The target is ribosomal RNA small subunit methyltransferase G from Alphaproteobacteria, an enzyme that methylates 16S rRNA.

Target sequence: MSNEGLFSFLDVSRETISKLNTYHSLLKQHAAHYNLVGRSTLDHVVERHFKDSAQLQKYIDPTKSLIDIGAGAGFPGLVLAMLGNTKLTLVDSVTKKVNFLKVVSRETSTEVKIIHDRVENIQGMSFDQITCRAFASLDKILTLTKDLRGKHTTYILLKGESVKKEIEDAQRCWSFTTEFHQSITDDRGVILIVKNVVAKSKKNEKNH

Starting nanobody sequence: EVQLVESGGGLVQAGGSLRLSCVASGISLSKFLYAWYRQPPGNERDWVATIKRELEVYADSVKGRFTVSRDNAKNTLYLQMNSLEPEDTATYYCWDDRQSIWGQGTLVTVSS

Structure prediction before any mutation:
Amino acid sequence: MSNEGLFSFLDVSRETISKLNTYHSLLKQHAAHYNLVGRSTLDHVVERHFKDSAQLQKYIDPTKSLIDIGAGAGFPGLVLAMLGNTKLTLVDSVTKKVNFLKVVSRETSTEVKIIHDRVENIQGMSFDQITCRAFASLDKILTLTKDLRGKHTTYILLKGESVKKEIEDAQRCWSFTTEFHQSITDDRGVILIVKNVVAKSKKNEKNH
Amino acid sequence: EVQLVESGGGLVQAGGSLRLSCVASGISLSKFLYAWYRQPPGNERDWVATIKRELEVYADSVKGRFTVSRDNAKNTLYLQMNSLEPEDTATYYCWDDRQSIWGQGTLVTVSS
């Protein structure tokens, strides 16, 4: 399959298409680092990673700060940065993944802040929007990012069939509101929007 | 081509019950995400409940009183509303998230 038309499902500029094609090529060159094998997986990579990431743009305000925690090979964060999110930060603790993110940022002229650390070690920063894919359960995401939340922080998360149980488990320690949207890439998947996260009151348990 | 038609609204006394229906045409309900929203007079639409396969989730204000369900053979979504309160007065809308389509709404009025 040629590179022409790989991203035709997006209504974006030719410059953005060029960045996405370059990113796709770089990902193929580094496939061993990300368990991508054989030519038969190329359409799966676009559908499973690029399209999966791009659908989140509908729920993201590009004028507000955004952090992608556990960015990995750059999904969803690098795709979202190429789609116009100019206040984007990517976090990953794995050296090889951080190096790949830097290569893509440089080769596509995509400006992003890249933090090589564990997400829970980030201090003195808050974000308007937090996203991740396949990072952790909801409870763990909320716990590890507690110091990244500001007053109005929104989570935009890709979740699968376990989302109901993950919400129930998280509600043991956290209060929050939710919105659900249908994933366009996975009939079984949902996009989970989480807002108004607060720790449950000490009055309910140990206000002594 | 895809249409959602709500019905079952009306006037009910506080403490009463109503069952709303949303009949879909041009699409199968069996696997996609659908939701109920409501718009109180003079206010924005508020989310009420979502259903997708086995996922059923509710706004805190209706949890325990409202139940969302579906009948795939009739291609119909339901909202069972029990223990109704005057604050539940609103126009109720069915939402198809994949198609980004609203129904026309059905008015529920809860009198004290």

The site centres on the target's strand segment Phe180, His181 and Gln182, flanked by helix residues Val163 and Lys164 and a loop carrying Asp187 and Arg188. The nanobody initially meets it with all three CDR loops. Residues are numbered sequentially along each chain, without an antibody numbering scheme. Every structure and binding outcome here comes from computation, not experiment.

## Step 1: Ser100Lys

Ser100Lys, in CDR3, has a positive predicted effect. The serine only grazes the target's Lys58, and the lysine brings a like charge near it, which does not explain a gain. The benefit may be indirect: the binder's Glu54 gains a backbone hydrogen bond to the target's Lys164, although the binder's Leu55 leaves the target's Val163. This variant becomes the current lead.

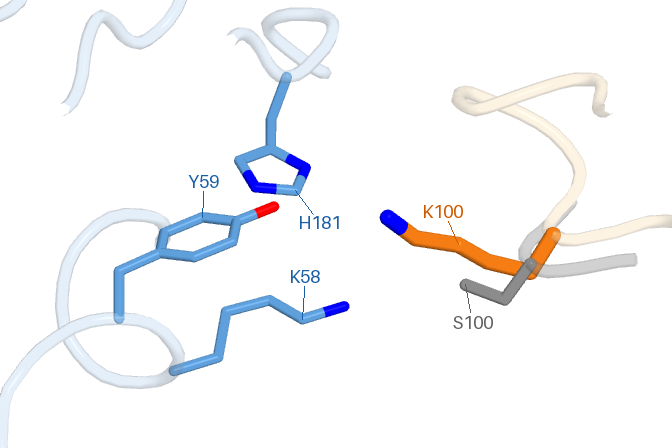
Ser100Lys near the target's Lys58, Tyr59 and His181, with the old side chain gray, the new one orange and target residues blue. Each close-up shows one of several predicted models, with close polar atoms joined by dashes; the text goes by what most predictions agree on, which may be fewer bonds.

## Step 2: Phe32Trp/Leu33Lys/Arg53His/Val57Ile

With Phe32Trp/Leu33Lys/Arg53His/Val57Ile, predicted affinity falls sharply. No reliable pose emerges, so the new contacts are unknown. In the current lead, Leu33 of CDR1 lies across the target's Phe180, His181 and Gln182. Burying a charge there could be costly, but any of the four mutations may contribute.

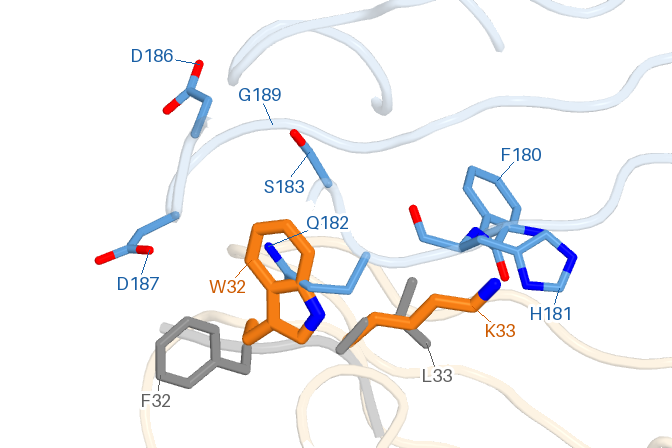
Leu33Lys and Phe32Trp laid onto the earlier pose, beside the target's Phe180, His181, Gln182 and Asp187.

## Step 3: Phe32Tyr/Leu55Ile/Asp97Trp/Arg98Lys

Phe32Tyr/Leu55Ile/Asp97Trp/Arg98Lys gives a far poorer predicted binder, which cannot be placed with confidence. The most drastic substitution is at Asp97 in CDR3, which hydrogen-bonds to the target's His181 and the backbone of Gln182. A bulky indole is unlikely to reproduce that arrangement, though its effect is not isolated.

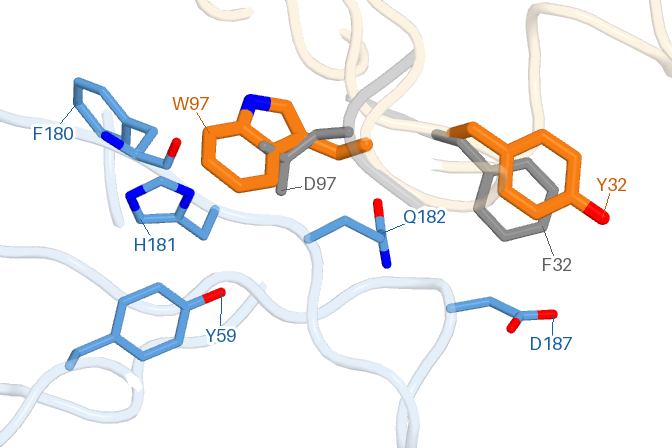
Asp97Trp and Phe32Tyr laid onto the earlier pose, near the target's His181, Gln182 and Asp187.

## Step 4: Phe32Ile

The predicted effect of Phe32Ile is negative. The CDR1 phenylalanine rests against the target's Gln182 and Asp187, whereas the variant has no dependable pose. In this arrangement, a smaller, branched side chain may cover those residues less well.

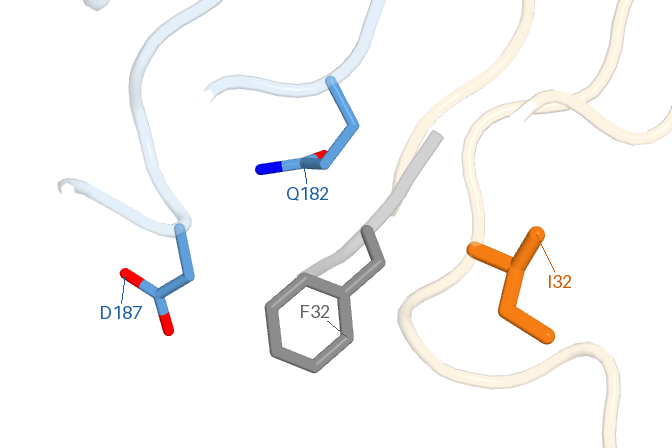
Phe32Ile beside the target's Gln182 and Asp187.

## Step 5: Asp97Glu

Asp97Glu lowers predicted affinity steeply and leaves the pose uncertain. The charge is unchanged, but the side chain is one methylene longer. This suggests that the hydrogen bonds to the target's His181 and Gln182 backbone depend on the exact reach of aspartate.

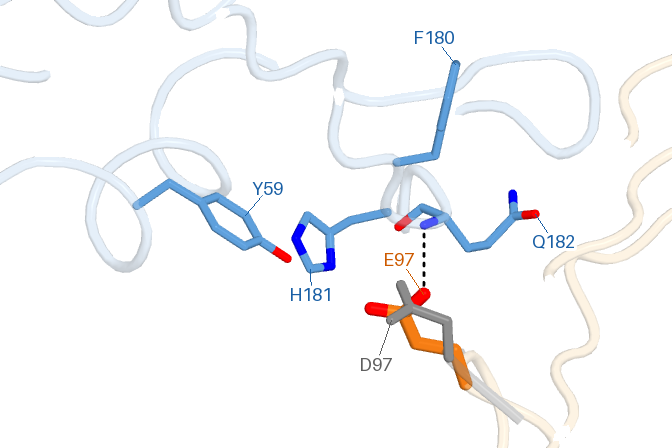
Asp97Glu next to the target's Phe180, His181 and Gln182.

## Step 6: Lys52Leu/Leu55Asp/Val57Ile/Gln99Asn

Lys52Leu/Leu55Asp/Val57Ile/Gln99Asn yields a much better predicted binder. The pose shifts. In CDR2, Leu52 gives up the lysine's hydrogen bonds to the target's Gln182 and Asp187 backbone but still touches Val190. Asp55 leaves the target's Phe180 and stays against Lys164, whose charge it complements. Where Val57 met only Phe180, Ile57 also reaches Lys164 and Ile167, bridging strand and helix with a nonpolar side chain. Position 99 has no steady contact before or after.

The framework joins in: Asp46 hydrogen-bonds to the target's Thr177, and Trp47 packs against Thr178 and Phe180. Meanwhile, the binder's Lys31 loses its salt bridge to Asp187, and Phe32 loses its packing. The new seating probably explains the gain, though no single mutation can take the credit. All four are carried forward.

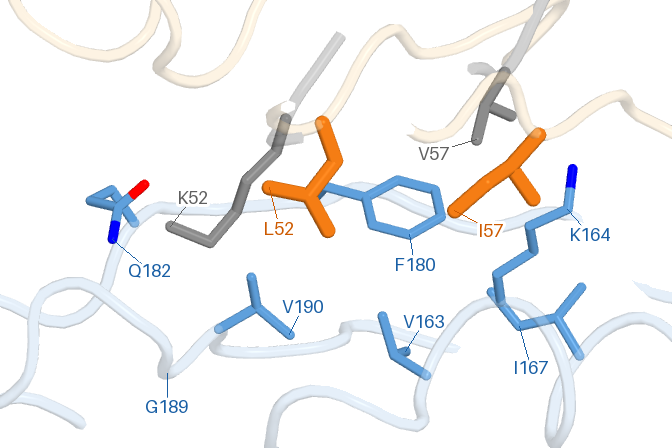
Lys52Leu and Val57Ile among the target's Lys164, Ile167, Phe180 and Val190.

## Step 7: Glu56Leu/Tyr58Ile/Ala59Lys/Trp95His

For Glu56Leu/Tyr58Ile/Ala59Lys/Trp95His, the predicted effect is strongly negative. Leu56 keeps the backbone hydrogen bond to the target's Lys164, but Ile58 loses the one Tyr58 made to Gln171. Light contacts at positions 59 and 95 vanish, as does the bond from the binder's Asp46 to Thr177. Together, these losses suggest a looser hold on both helix and strand.

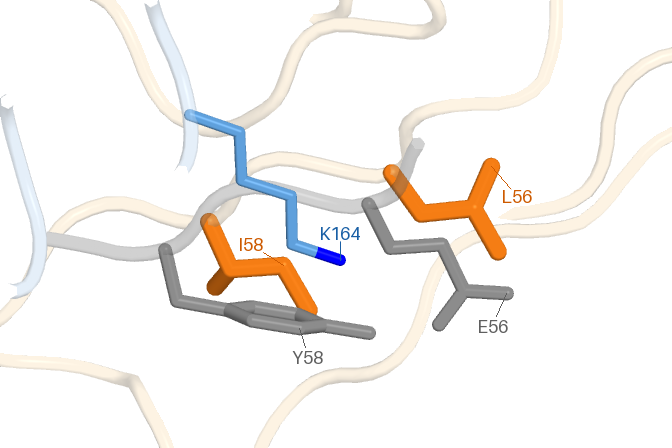
Glu56Leu and Tyr58Ile with the target's Lys164.

## Step 8: Phe32Ile/Tyr34Asn

Predicted affinity rises with Phe32Ile/Tyr34Asn. In the shifted pose Phe32 only brushes the target's Gln182, whereas Ile32 packs against it. Neither residue at position 34 contacts the target steadily, and the binder's Leu52 slips off Val190. Phe32Ile was unfavorable in step 4, so its value may depend on the pose or on Asn34, or the gain may come from Asn34 itself. The double mutant becomes the current lead.

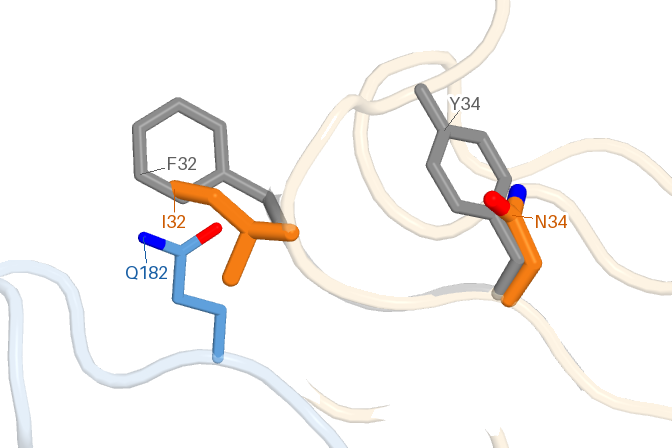
Phe32Ile and Tyr34Asn with the target's Gln182.

## Step 9: Leu33Phe/Leu52Phe/Arg53Met/Asp97Tyr

Leu33Phe/Leu52Phe/Arg53Met/Asp97Tyr is a far poorer predicted binder, with no trustworthy pose. Three aromatic rings may crowd the interface, and two replace Leu33 and Asp97, which sit directly on the target's strand. Also replaced is Arg53, which now hydrogen-bonds to the backbone of the target's Asp187 and leans on Arg188.

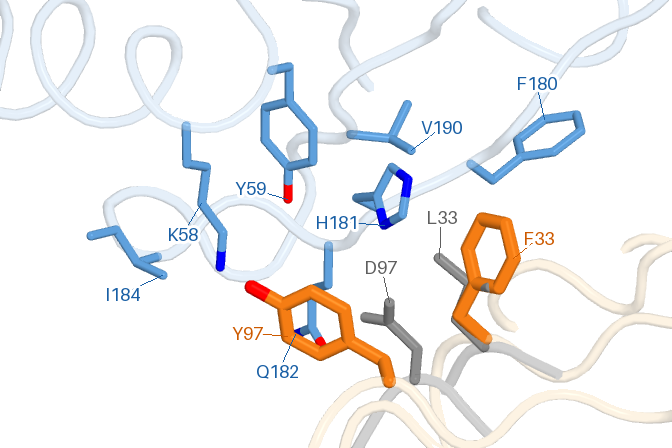
Asp97Tyr and Leu33Phe laid onto the earlier pose, around the target's Phe180, His181 and Gln182.

## Step 10: Thr50Ile/Ile57Tyr/Ala59His/Asp97Ser

Thr50Ile/Ile57Tyr/Ala59His/Asp97Ser brings a large fall in predicted affinity. The model finds no convincing placement. The binder's Thr50 and Ile57 both touch the target's Phe180, so enlarging them may overfill that space. Losing Asp97, already sensitive in step 5, could also account for the result.

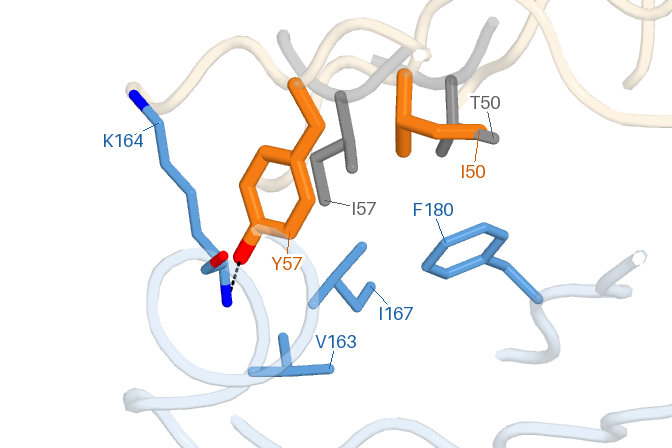
Ile57Tyr and Thr50Ile near the target's Lys164, Ile167 and Phe180.

## Step 11: Leu33Met/Asp55Asn

Leu33Met/Asp55Asn has a negative predicted effect. Met33 still covers the target's Phe180, His181 and Gln182, Asn55 still meets Lys164, and the binder's Leu52 regains Val190. The contacts therefore do not explain the decline. Methionine's flexibility or the loss of negative charge beside Lys164 might.

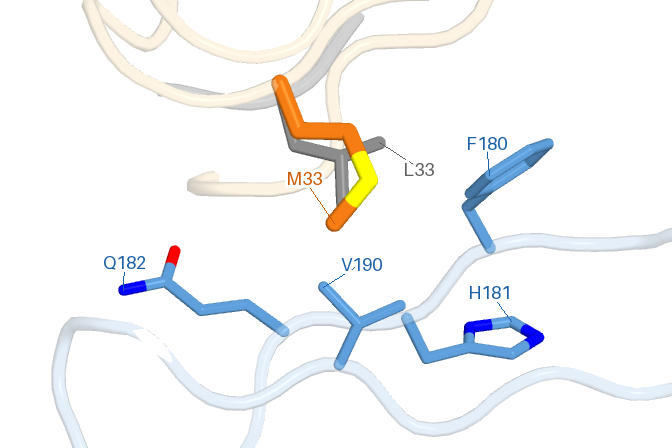
Leu33Met against the target's Phe180, His181 and Gln182.

## Step 12: Ile32Phe/Asp55Leu/Ile57Val/Lys100Ser

Ile32Phe/Asp55Leu/Ile57Val/Lys100Ser restores four starting residues, and predicted affinity falls markedly. Phe32 again only skims the target's Gln182, Leu55 adds Val163 to its contact with Lys164, and Val57 keeps the isoleucine's partners. Position 100 stays clear of the target.

The binder's Leu33 gains a backbone hydrogen bond to Gln182, and Arg53 a salt bridge to Asp187. However, framework residues Tyr37, Asp46 and Trp47 lose interactions with the target's Glu179 and Thr177. That framework grip appears to matter more than the new polar contacts.

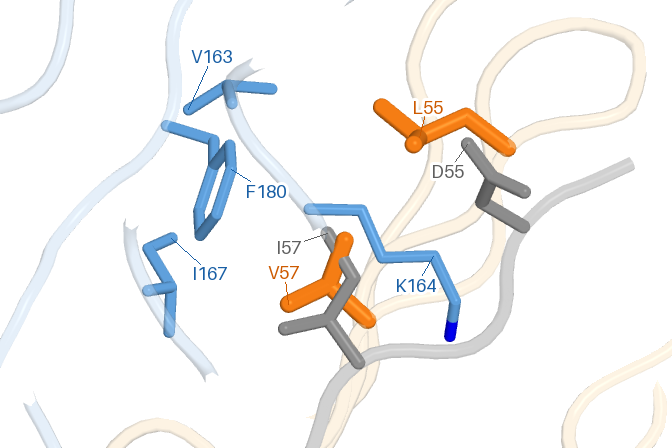
Ile57Val and Asp55Leu beside the target's Val163, Lys164, Ile167 and Phe180.

## Step 13: Thr50His

Thr50His alone makes a much poorer predicted binder. Histidine still touches the target's Phe180, but the same framework interactions with Thr177 and Glu179 disappear. The larger ring plausibly wedges the framework away from the strand, showing how a mutation can keep its own contact while disturbing others.

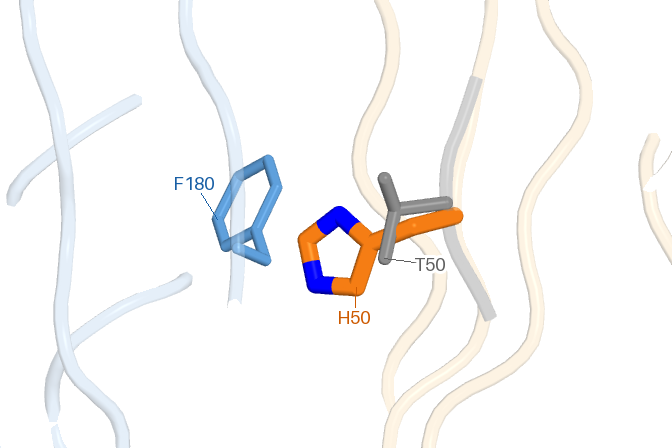
Thr50His against the target's Phe180.

## Step 14: Leu33Ile/Ile57Asp/Tyr58His/Ala59Arg

The predicted effect of Leu33Ile/Ile57Asp/Tyr58His/Ala59Arg is severely negative, and the pose is unresolved. Asp57 would put a carboxylate against the target's nonpolar Ile167 and Phe180, a likely penalty. Altered branching at position 33 or the changes near the target's Gln171 may add to it.

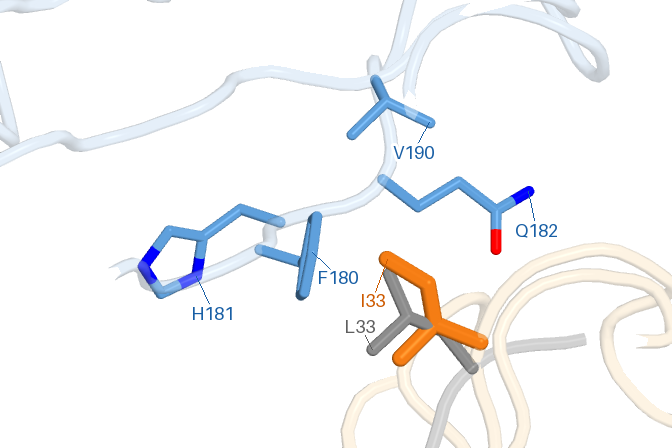
Leu33Ile near the target's Phe180, His181, Gln182 and Val190.

## Step 15: Asp55Glu

Asp55Glu leaves predicted affinity essentially unchanged. Glutamate lies against the target's Lys164 as aspartate does, and the binder's Leu52 touches Val190 again. Unlike position 97, this position tolerates a longer acid, perhaps because its lysine partner is flexible. The current lead keeps Asp55.

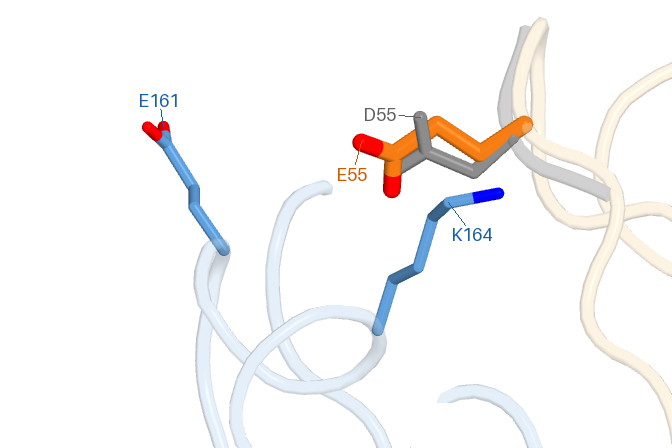
Asp55Glu with the target's Glu161 and Lys164.

## Step 16: Ser28Thr/Asp55Glu

Ser28Thr/Asp55Glu is neutral in its predicted effect. Glu55 behaves as in step 15, and neither serine nor threonine at CDR1 position 28 engages the target steadily. The added methyl group seems immaterial, and neither mutation is kept.

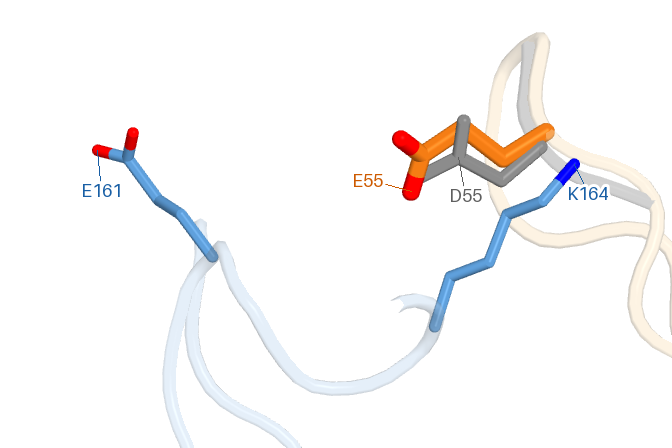
Asp55Glu in the double mutant, beside the target's Glu161 and Lys164.

## Step 17: Leu33Thr/Arg53His/Asp55Glu/Tyr58Arg

Predicted affinity falls with Leu33Thr/Arg53His/Asp55Glu/Tyr58Arg. The shorter Thr33 retains the target's Phe180 but loses His181 and Gln182. His53, Glu55 and Arg58 preserve their predecessors' contacts, and the binder's Tyr37 gains a hydrogen bond to the backbone of Thr178. Reduced coverage at position 33 is the most visible explanation, though it is not tested alone.

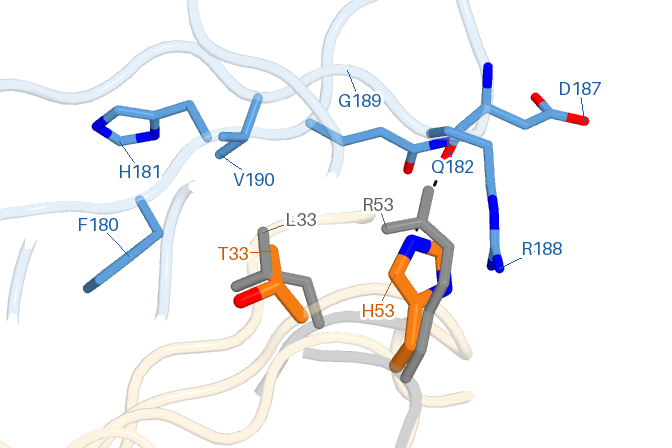
Leu33Thr and Arg53His near the target's Phe180, His181, Gln182, Asp187 and Arg188.

## Step 18: Leu33Arg/Arg53Lys/Asp55Arg/Tyr58Trp

Leu33Arg/Arg53Lys/Asp55Arg/Tyr58Trp produces a far poorer predicted binder that lacks a credible pose. One arginine replaces the leucine covering the target's strand, and another reverses the charge beside the target's Lys164. Charge burial and repulsion are both plausible causes.

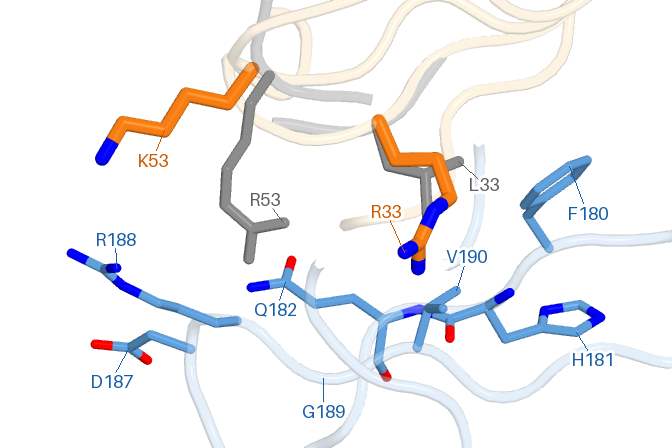
Leu33Arg and Arg53Lys laid onto the earlier pose, near the target's Phe180, Gln182, Asp187 and Arg188.

## The final design

The best design is the one from step 8, carrying Phe32Ile/Tyr34Asn/Lys52Leu/Leu55Asp/Val57Ile/Gln99Asn/Ser100Lys. It is a much better predicted binder than the starting nanobody, and its interface is modelled with confidence.

Final sequence: EVQLVESGGGLVQAGGSLRLSCVASGISLSKILNAWYRQPPGNERDWVATILREDEIYADSVKGRFTVSRDNAKNTLYLQMNSLEPEDTATYYCWDDRNKIWGQGTLVTVSS

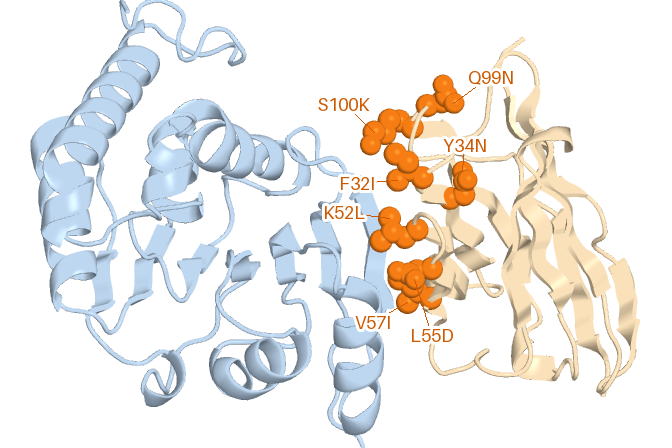
The whole final complex, with the target pale blue, the binder pale orange and side chains that differ from the start as orange spheres.

## What this target wants from a binder

The predictions favor a binder that follows the target's strand from Thr177 to Gln182 and surrounds Phe180. On the binder, that means leucine at 33, a compact threonine at 50, and a medium-sized nonpolar residue such as isoleucine at 57, reaching to the target's Ile167. Position 97 favors the short carboxylate of aspartate, placed at the target's His181 and Gln182. Isoleucine suits position 32 in the final pose, alongside Asn34.

Along the helix, either acid serves at binder position 55 beside the target's Lys164, while positions 56 and 58 supply backbone hydrogen bonds to Lys164 and Gln171. The framework also carries the interface: Tyr37, Asp46 and Trp47 hold the strand, Asp60 forms a salt bridge with the target's Lys200, and Lys63 hydrogen-bonds to Gln171.

The predictions argue against extra bulk at position 50, a longer side chain at 97, and changes that loosen the framework from the strand. Less directly, because these appear only in combinations, they disfavor charged residues at 33 or 57 and the loss of the acid at 55.